Side-chain changes in a nanobody designed against a NifU C-terminal domain protein

The target is a NIF system FeS cluster assembly NifU C-terminal domain-containing protein from the Patescibacteria group, and the sequence used may be a single domain of it. The site is a mostly helical surface with an adjoining loop, where exposed hydrophobic side chains lie among polar and charged ones.

Target sequence: MDKSSEISKIKEILAQTEPYVVGHGGHLEFVSWQPESGVVEVKLEGACETCVLSEITIKFGLAEALQKQLPQVKEVKAWR

Starting nanobody (VHH) sequence: EVQLVESGGGLVQPGGSLTLSCAASGSTDSIVIMAWYRQAPGKKRELVAGITSSDRRFYMDSVKGRFTISRDNAKNSVYLQMNSLRAEDTAVYYCTALAFDPTYGLMGQYWGQGTLVTVSS

Predicted starting complex, target first:
Amino acid sequence: MDKSSEISKIKEILAQTEPYVVGHGGHLEFVSWQPESGVVEVKLEGACETCVLSEITIKFGLAEALQKQLPQVKEVKAWR
Amino acid sequence: EVQLVESGGGLVQPGGSLTLSCAASGSTDSIVIMAWYRQAPGKKRELVAGITSSDRRFYMDSVKGRFTISRDNAKNSVYLQMNSLRAEDTAVYYCTALAFDPTYGLMGQYWGQGTLVTVSS
């Protein structure tokens, strides 16, 4: 799978998480995919810092969901 | 859908130990994280510890070295071993599961009812 196809798959999976994120007052946006390091970067916007949707849920939950379909993903970094 | 049942809370003296249990049922194959949160009176709910489906464990700083999370896949259960308990560990402890089902494009977070841990002299 080439980098462009990997980005499309990552965006598809992120879109599947969007209803959960929007339901907690947030928005996730794809930022980058670095296949050499296995790092996906996303931006979390609009969410309350004290909401149930935590950095841990985004960081580790998205990583696990992505890895199930794209095993080369090693880490998700979330920016505010 | 996922159901979570906590157990193991109680009253313990400072320096004591407790083991909390959380049994998951329902669509457990879709679980990607199981974790413990706690809420003390008048405070916001905070993450205590968690474990991923790939066996990665994480802890809040104040419990590192004192609390250990573990999982039994055959029982669909997670355990929180709490040692060297302090008064500030007094809280209702909640089990939570984050599930992701790519077939239906759904992500959801599920909560148990909570179990009370009281650390008092």
């Amino acid at each position: 799978m080439d980098k462009s196809s990997e980005i499309s798959k990552i965006k598809e999976i992120l879109a599947q998480t969007e209803p959960y994120v929007v339901g907690h007052g947030g928005h996730l946006e794809f930022v980058s995919w670095q296949p050499e390091s296995g790092v996906v970067e996303v931006k979390l916007e609009g969410a309350c810092e004290t909401c149930v949707l935590s950095e841990i849920t985004i960081k580790f939950g998205l990583a696990e969901a992505l890895q199930k379909q794209l095993p080369q993903v090693k880490e998700v970094k979330a920016w505010r | 859908e996922v159901q979570l049942v906590e157990s193991g809370g109680g009253l313990v003296q400072p320096g004591g130990s407790l083991t909390l249990s959380c049994a998951a049922s329902g669509s457990t194959d879709s679980i990607v994280i199981m974790a413990w949160y706690r809420q003390a009176p008048g405070k916001k709910r905070e993450l205590v510890a968690g474990i991923t489906s790939s066996d990665r464990r994480f802890y809040m700083d104040s419990v590192k070295g004192r609390f250990t999370i573990s999982r039994d896949n055959a029982k669909n259960s997670v355990y929180l071993q709490m040692n060297s308990l302090r008064a500030e560990d007094t809280a209702v402890y909640y089990c939570t599961a984050l599930a992701f089902d790519p077939t239906y494009g759904l992500m959801g977070q599920y909560w148990g009812q909570g179990t009370l841990v009281t650390v008092s002299s």

All structures and all effects on binding described here come from computation, not experiment. Residues are numbered sequentially along each chain, without an antibody numbering scheme. Every change is made in the nanobody, and each design is built on and compared with the current lead, initially the starting sequence.

In the starting model, the nanobody's Val32, Thr52, Ser53 and Ser54 gather around target Glu64, while its Ile33, Arg56 and Phe58 lie against target Phe60. CDR3 reaches target Gln16, Thr17, Tyr20, Thr57 and Ala65, and framework residues meet target Thr50, Val52 and Ile56.

Design 1 combines Arg56→Tyr and Phe58→Leu in CDR2 with Phe100→Tyr in CDR3, and comes out far behind in the prediction. In the lead, Arg56 and Phe58 cover target Phe60, and Phe100 rests on target Ile13, Gln16, Thr17 and Ala65. The variant cannot be placed reliably, so its contacts are unknown, and none of the three changes can be singled out.

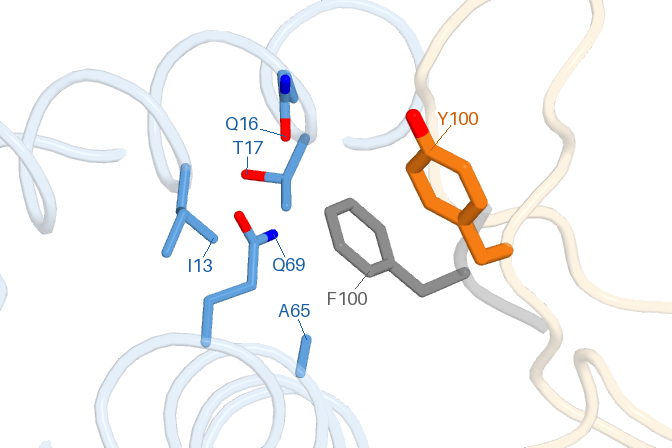
Phe100→Tyr overlaid on the lead's pose, with the old side chain in gray, the new one in orange, and target Ile13, Gln16, Thr17, Ala65 and Gln69 in blue. In every panel, a dashed line is a polar contact in that particular model; the description keeps to bonds found in a majority of the models.

Design 2, Ser54→Asn in CDR2, is expected to reduce affinity. Ser54 hydrogen-bonds to target Glu64 through both its backbone and its hydroxyl. No dependable pose emerges for the variant, but the longer amide may be unable to reproduce this close grip on the carboxylate.

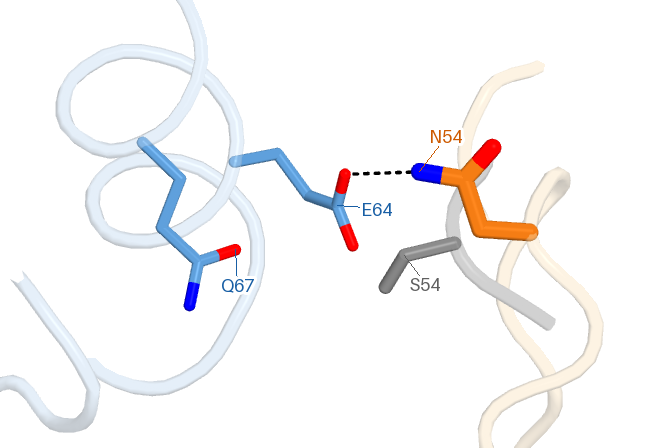
Ser54→Asn beside target Glu64 and Gln67.

With Phe58→Trp in CDR2, design 3 falls behind in the prediction. The phenyl ring lies on target Ile56 and Phe60. An indole is also aromatic but may be too large for that space, although its placement is uncertain.

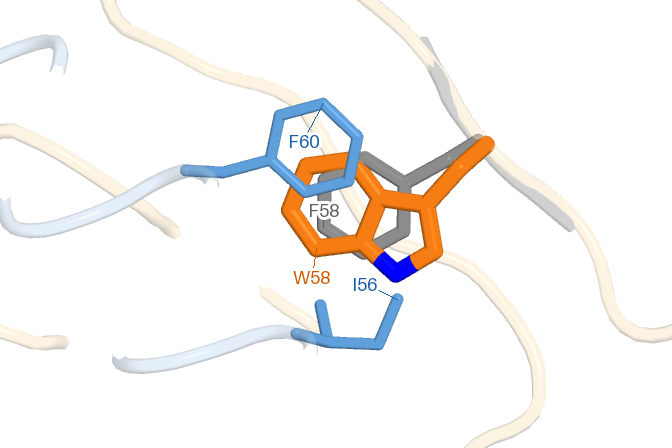
Phe58→Trp overlaid on the lead's pose, with target Ile56 and Phe60.

Design 4 makes the CDR3 change Pro102→Asn and leaves predicted affinity about the same, so it is not kept. Proline only grazes target Gln16 and Gln69, and asparagine is similarly peripheral near target Lys68 and Gln69. There is apparently little here to lose.

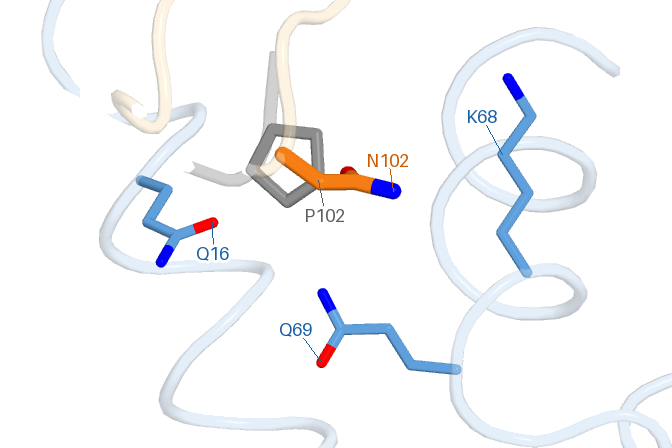
Pro102→Asn near target Gln16, Lys68 and Gln69.

Design 5 joins Ser53→Tyr in CDR2 to Leu98→Tyr and Phe100→Leu in CDR3, and is expected to reduce affinity sharply. The original residues supply a hydrogen bond to target Glu64, packing against target Thr57 and an aromatic contact around target Thr17. No reliable complex is modelled. Crowding by the tyrosines and loss of the phenyl ring are both possible causes.

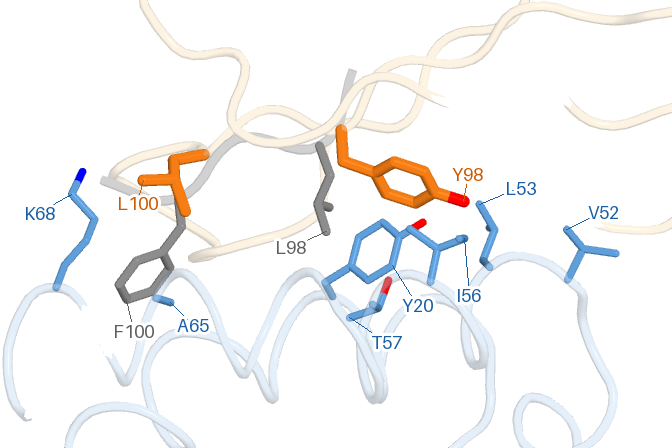
Phe100→Leu and Leu98→Tyr among target residues including Tyr20, Thr57, Ala65 and Lys68.

Ser53→Gly in CDR2 puts design 6 roughly level in the prediction, and the lead is retained. Glycine gives up the hydrogen bond to target Glu64, while framework Tyr37 gains one to target Thr57. Either the serine's bond is dispensable or the new one offsets its loss.

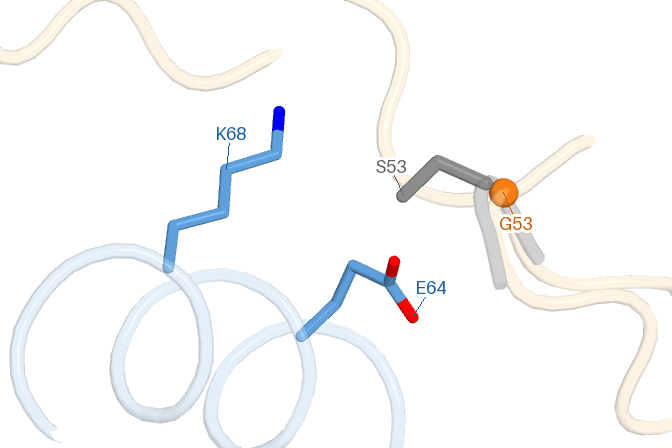
Ser53→Gly beside target Glu64 and Lys68.

Design 7 carries Ser53→His and Ser54→Leu in CDR2 and Gln109→Met in CDR3, and lands far behind in the prediction. It removes both hydroxyls that bond to target Glu64 and the amide that bonds to target Tyr20. Leaving these groups without their partners could be costly, but there is no trustworthy pose to confirm this.

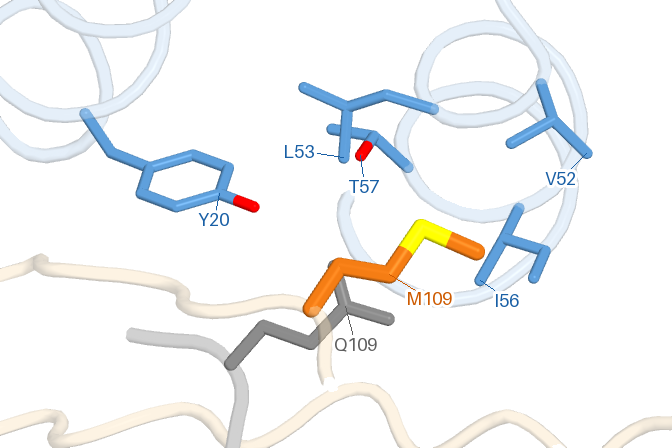
Gln109→Met with target Tyr20, Val52, Leu53, Ile56 and Thr57.

In design 8, Gly108→Met in CDR3 is expected to reduce affinity. Glycine scarcely reaches target Tyr20 and the variant's position is unresolved, so the contacts do not explain the result.

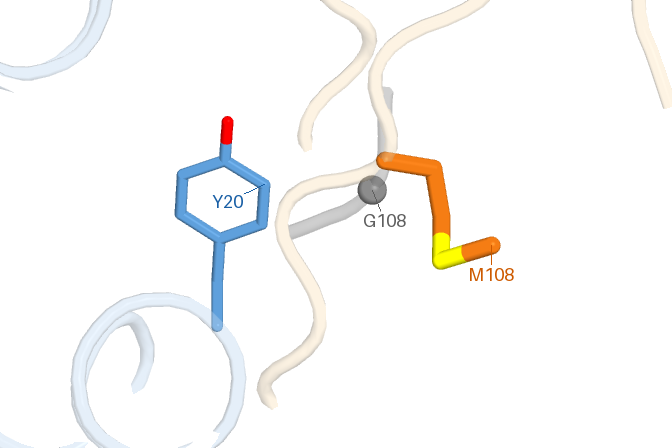
Gly108→Met next to target Tyr20.

Design 9, Ser54→Thr in CDR2, comes out behind in the prediction. Threonine keeps a hydroxyl that could bond to target Glu64, yet the variant finds no clear pose. Taken with the asparagine result, this suggests that the position has little room for anything larger than serine.

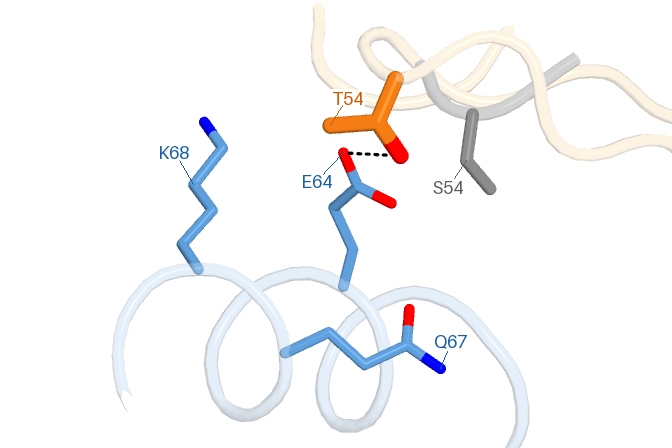
Ser54→Thr beside target Glu64, Gln67 and Lys68.

Design 10 introduces Val32→Asp in CDR1, and reduced affinity is expected. Valine sits against target Glu64. The new arrangement is uncertain, but an aspartate in the same place would bring two negative charges together.

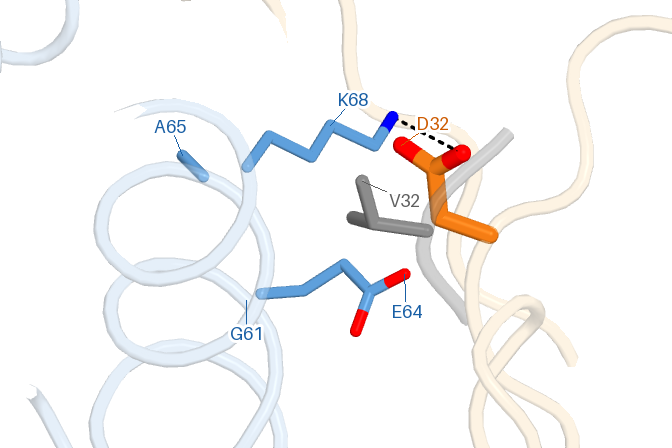
Val32→Asp with target Gly61, Glu64, Ala65 and Lys68.

Ser53→Thr in CDR2, with Leu98→Lys and Gln109→Leu in CDR3, leaves design 11 far behind in the prediction. The replaced residues meet target Glu64, Thr57 and Tyr20, respectively, and their successors cannot be located with confidence. Burying a lysine charge where leucine packed is one plausible cost among several.

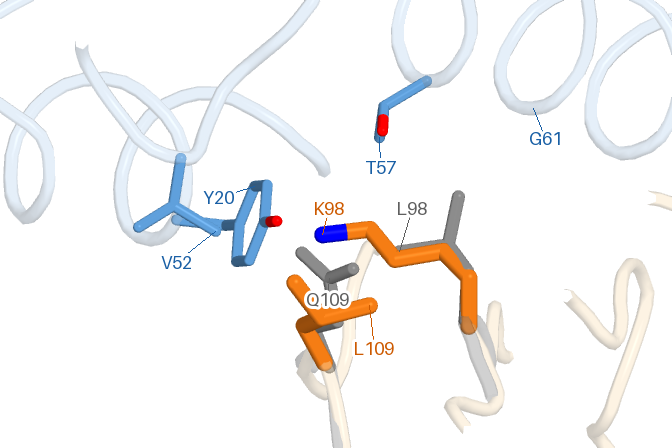
Leu98→Lys and Gln109→Leu overlaid on the lead's pose, with target Tyr20, Val52, Thr57 and Gly61.

Design 12 has the CDR2 change Ser53→His alone and is expected to reduce affinity. Glycine gave up the same hydrogen bond to target Glu64 without penalty, so the ring's bulk is the likelier problem, though no settled pose shows it.

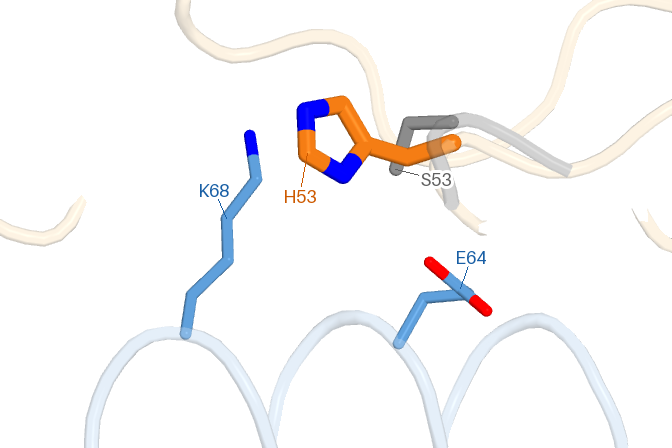
Ser53→His beside target Glu64 and Lys68.

Design 13 combines Val32→Ile and Ile33→Val in CDR1 with Gln109→Asp in CDR3, and comes out far ahead in the prediction. Ile32 keeps the contact with target Glu64 and extends to target Gly61 and Lys68, while the smaller Val33 gives up Gly61 and stays on target Phe60. Asp109 lacks the glutamine's hydrogen bond to target Tyr20 and lies loosely near target Tyr20, His24 and Leu53. Elsewhere, nanobody Arg56 gains a hydrogen bond to the backbone of target Lys74, and framework Leu47 reaches target Glu55. In CDR3, Leu106 meets target Thr17 as Met107 leaves target Thr17 and Tyr20. Shifting bulk from position 33 to 32 may seat CDR1 better on the helix, but the credit cannot be divided. All three changes are carried forward in what is now the current lead.

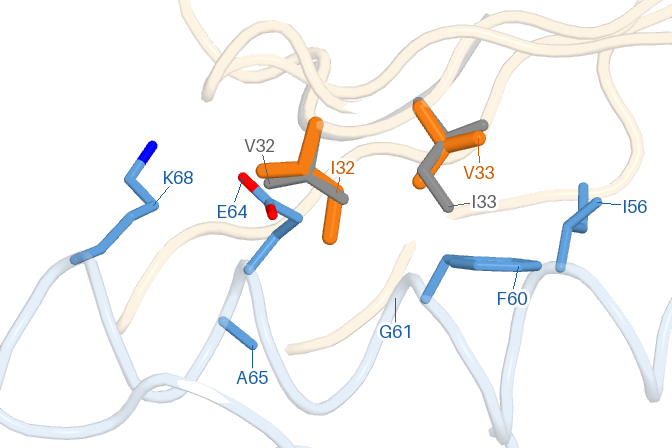
Val32→Ile and Ile33→Val among target residues including Phe60, Gly61, Glu64 and Lys68.

Design 14, Phe100→Tyr in CDR3, is expected to enhance affinity. The ring still rests on target Thr17 and Ala65, and the residue now hydrogen-bonds to target Gln16 and Gln69. Tyrosine appears to suit a patch that offers packing surface bordered by amides. Framework Tyr37 also moves from target Val52 to lie on target Leu53 and hydrogen-bond to target Ser54, while nanobody Val33 loses its packing with target Phe60. This design becomes the current lead. The same change appeared in design 1, which suggests that the CDR2 changes caused that loss, although the background differs.

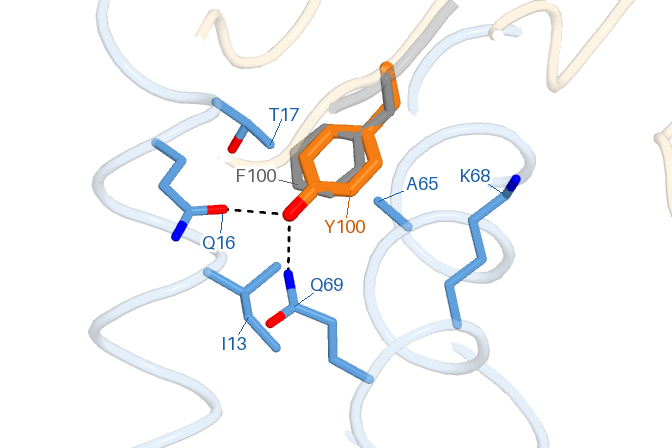
Phe100→Tyr among target residues including Gln16, Thr17, Ala65 and Gln69.

With Ser54→Ala and Phe58→Tyr in CDR2 and Leu106→Pro in CDR3, design 15 drops far behind in the prediction. In the lead, these positions engage target Glu64, the target patch of Ile56, Thr57 and Phe60, and target Thr17 and Tyr20, respectively. The variant has no reliable placement. Alanine's missing hydroxyl, a polar group at the hydrophobic patch or proline's constraint on the loop could each contribute.

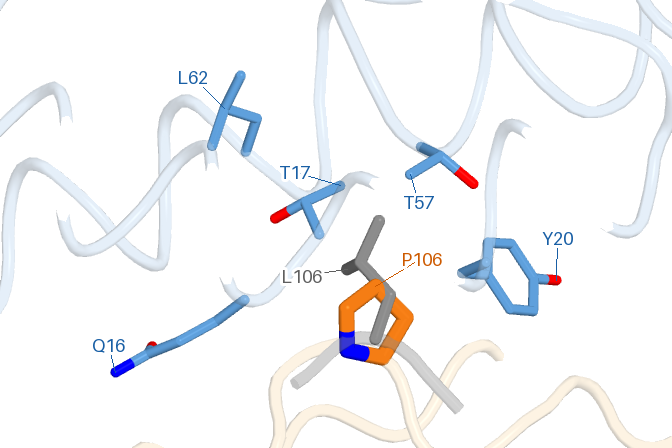
Leu106→Pro with target residues including Gln16, Thr17 and Tyr20.

Design 16 brings together Phe58→Tyr in CDR2 and Tyr100→Met and Gly108→Leu in CDR3, and is expected to reduce affinity greatly. Tyr58 keeps target Ile56 and Phe60 but loses Thr57. Met100 only brushes the surface, without the bonds to target Gln16 and Gln69, and Leu108 remains as marginal to target Tyr20 as glycine was. Nanobody Met107 and Asp109 gain packing around that tyrosine, but nanobody Ile32, Thr52 and Leu106 lose theirs on target Lys68, Glu64 and Thr17, respectively. Removal of Tyr100 is a likely contributor, though it is not isolated.

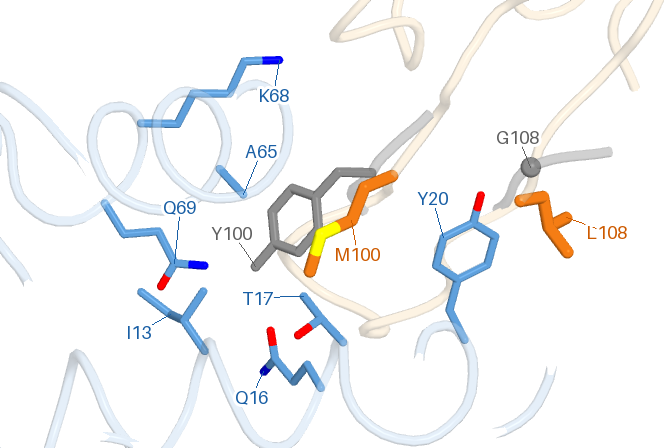
Tyr100→Met and Gly108→Leu among target residues including Gln16, Thr17, Tyr20 and Gln69.

Design 17 makes two reversions, Val33→Ile in CDR1 and Asp109→Gln in CDR3, along with Asp55→Gly in CDR2, and comes out far behind in the prediction. Ile33 touches more than valine does, lying on target Ile56, Phe60 and Gly61, and position 55 has no lasting contact in either form. Gln109 lacks the hydrogen bond that Asp109 makes to target His24 in the current lead. Framework Tyr37 also abandons target Leu53 and Ser54 for Ile56. The lost polar contacts may outweigh the added packing.

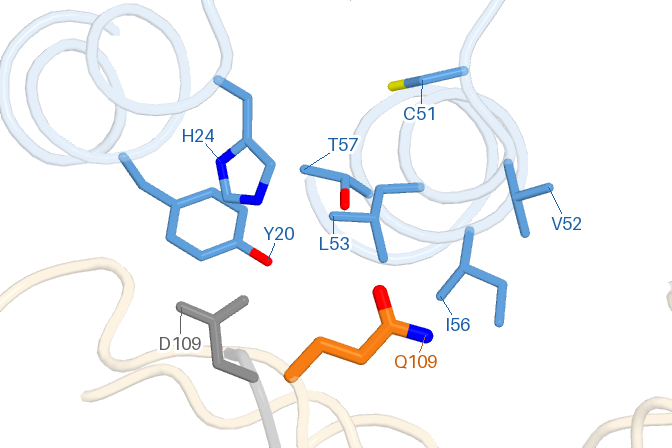
Asp109→Gln among target residues including Tyr20, His24, Leu53 and Thr57.

Three CDR3 changes, Pro102→Val, Leu106→Gln and Gly108→Thr, leave design 18 about even in the prediction, and none is kept. Val102 settles against target Gln69, Gln106 lets go of target Thr17 and Tyr20, and Thr108 only skims Tyr20. Nanobody Met107 takes over the leucine's contacts and Asp109 gains a hydrogen bond to target Tyr20, so the loop seems able to compensate.

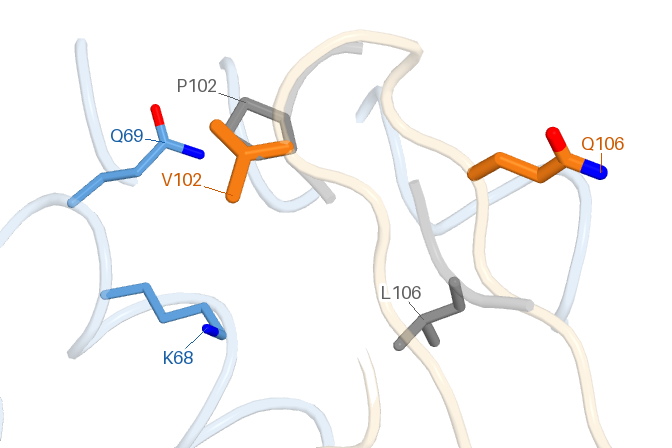
Leu106→Gln and Pro102→Val, with the earlier nanobody overlaid on the new pose, near target Lys68 and Gln69.

Design 19 carries Val33→Ile in CDR1, Arg56→Leu in CDR2 and Pro102→Ala in CDR3, and a large reduction in affinity is expected. Ile33 presses on target Thr57, Phe60 and Gly61, which valine hardly reaches, and Ala102 gains a backbone hydrogen bond to target Gln16. Leu56 still covers target Phe60 but cannot make arginine's bond to the backbone of target Lys74. Nanobody Phe58 and Thr96 lose target Thr57 and Leu53, respectively, while framework Tyr37 gains target Val52. The lost arginine bond or the bulk at position 33 may be responsible, and added contacts again fail to yield a better prediction.

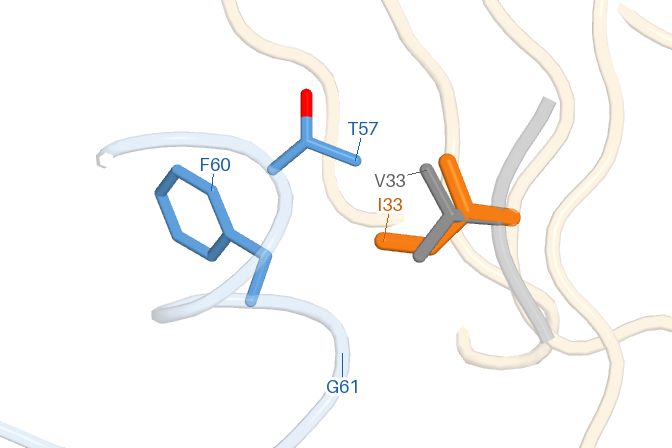
Val33→Ile beside target Thr57, Phe60 and Gly61.

The best design overall is design 14, which carries Val32→Ile, Ile33→Val, Phe100→Tyr and Gln109→Asp. It comes out far ahead of the starting nanobody in the prediction, and its interface is modelled with confidence.

Final nanobody sequence: EVQLVESGGGLVQPGGSLTLSCAASGSTDSIIVMAWYRQAPGKKRELVAGITSSDRRFYMDSVKGRFTISRDNAKNSVYLQMNSLRAEDTAVYYCTALAYDPTYGLMGDYWGQGTLVTVSS

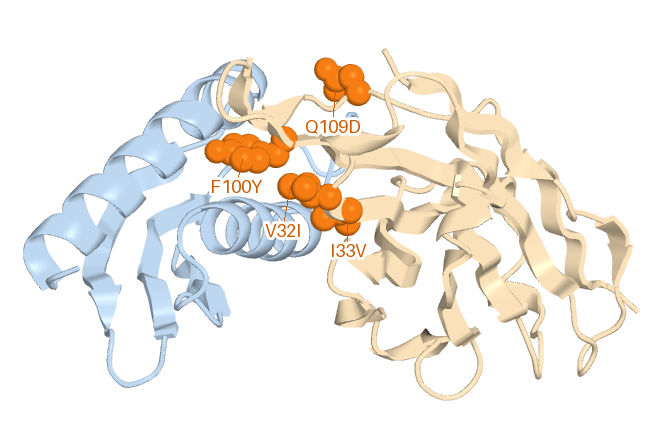
The whole final complex, with the target in pale blue, the nanobody in pale orange and the side chains that differ from the start as orange spheres.

The predictions favor a binder that surrounds target Glu64 with small hydrogen-bond donors, here Thr52, Ser53 and Ser54. Serine is preferred at 54, whereas 53 also accepts glycine. Target Ile56 and Phe60 are best met by phenylalanine at 58, beside an arginine at 56 that both covers Phe60 and reaches the target backbone. Position 100 favors tyrosine, which combines ring packing with bonds to target Gln16 and Gln69, and is the only gain traced to a single change. Isoleucine at 32, the smaller valine at 33 and an aspartate at 109 facing target His24 are favored as a set. Nanobody Tyr37, Thr96, Leu98 and Trp111 hold the target loop around Leu53, and framework Lys44 forms a salt bridge with target Glu49.

Nanobody positions 102 and 106 appear more forgiving, the latter perhaps because Met107 can cover target Thr17 and Tyr20 in its place. The predictions disfavor aspartate at 32, histidine at 53, asparagine or threonine at 54, tryptophan at 58 and methionine at 108. Replacing Arg56 or Leu98, or restoring isoleucine at 33, also accompanies large predicted losses, though only in combination with other changes.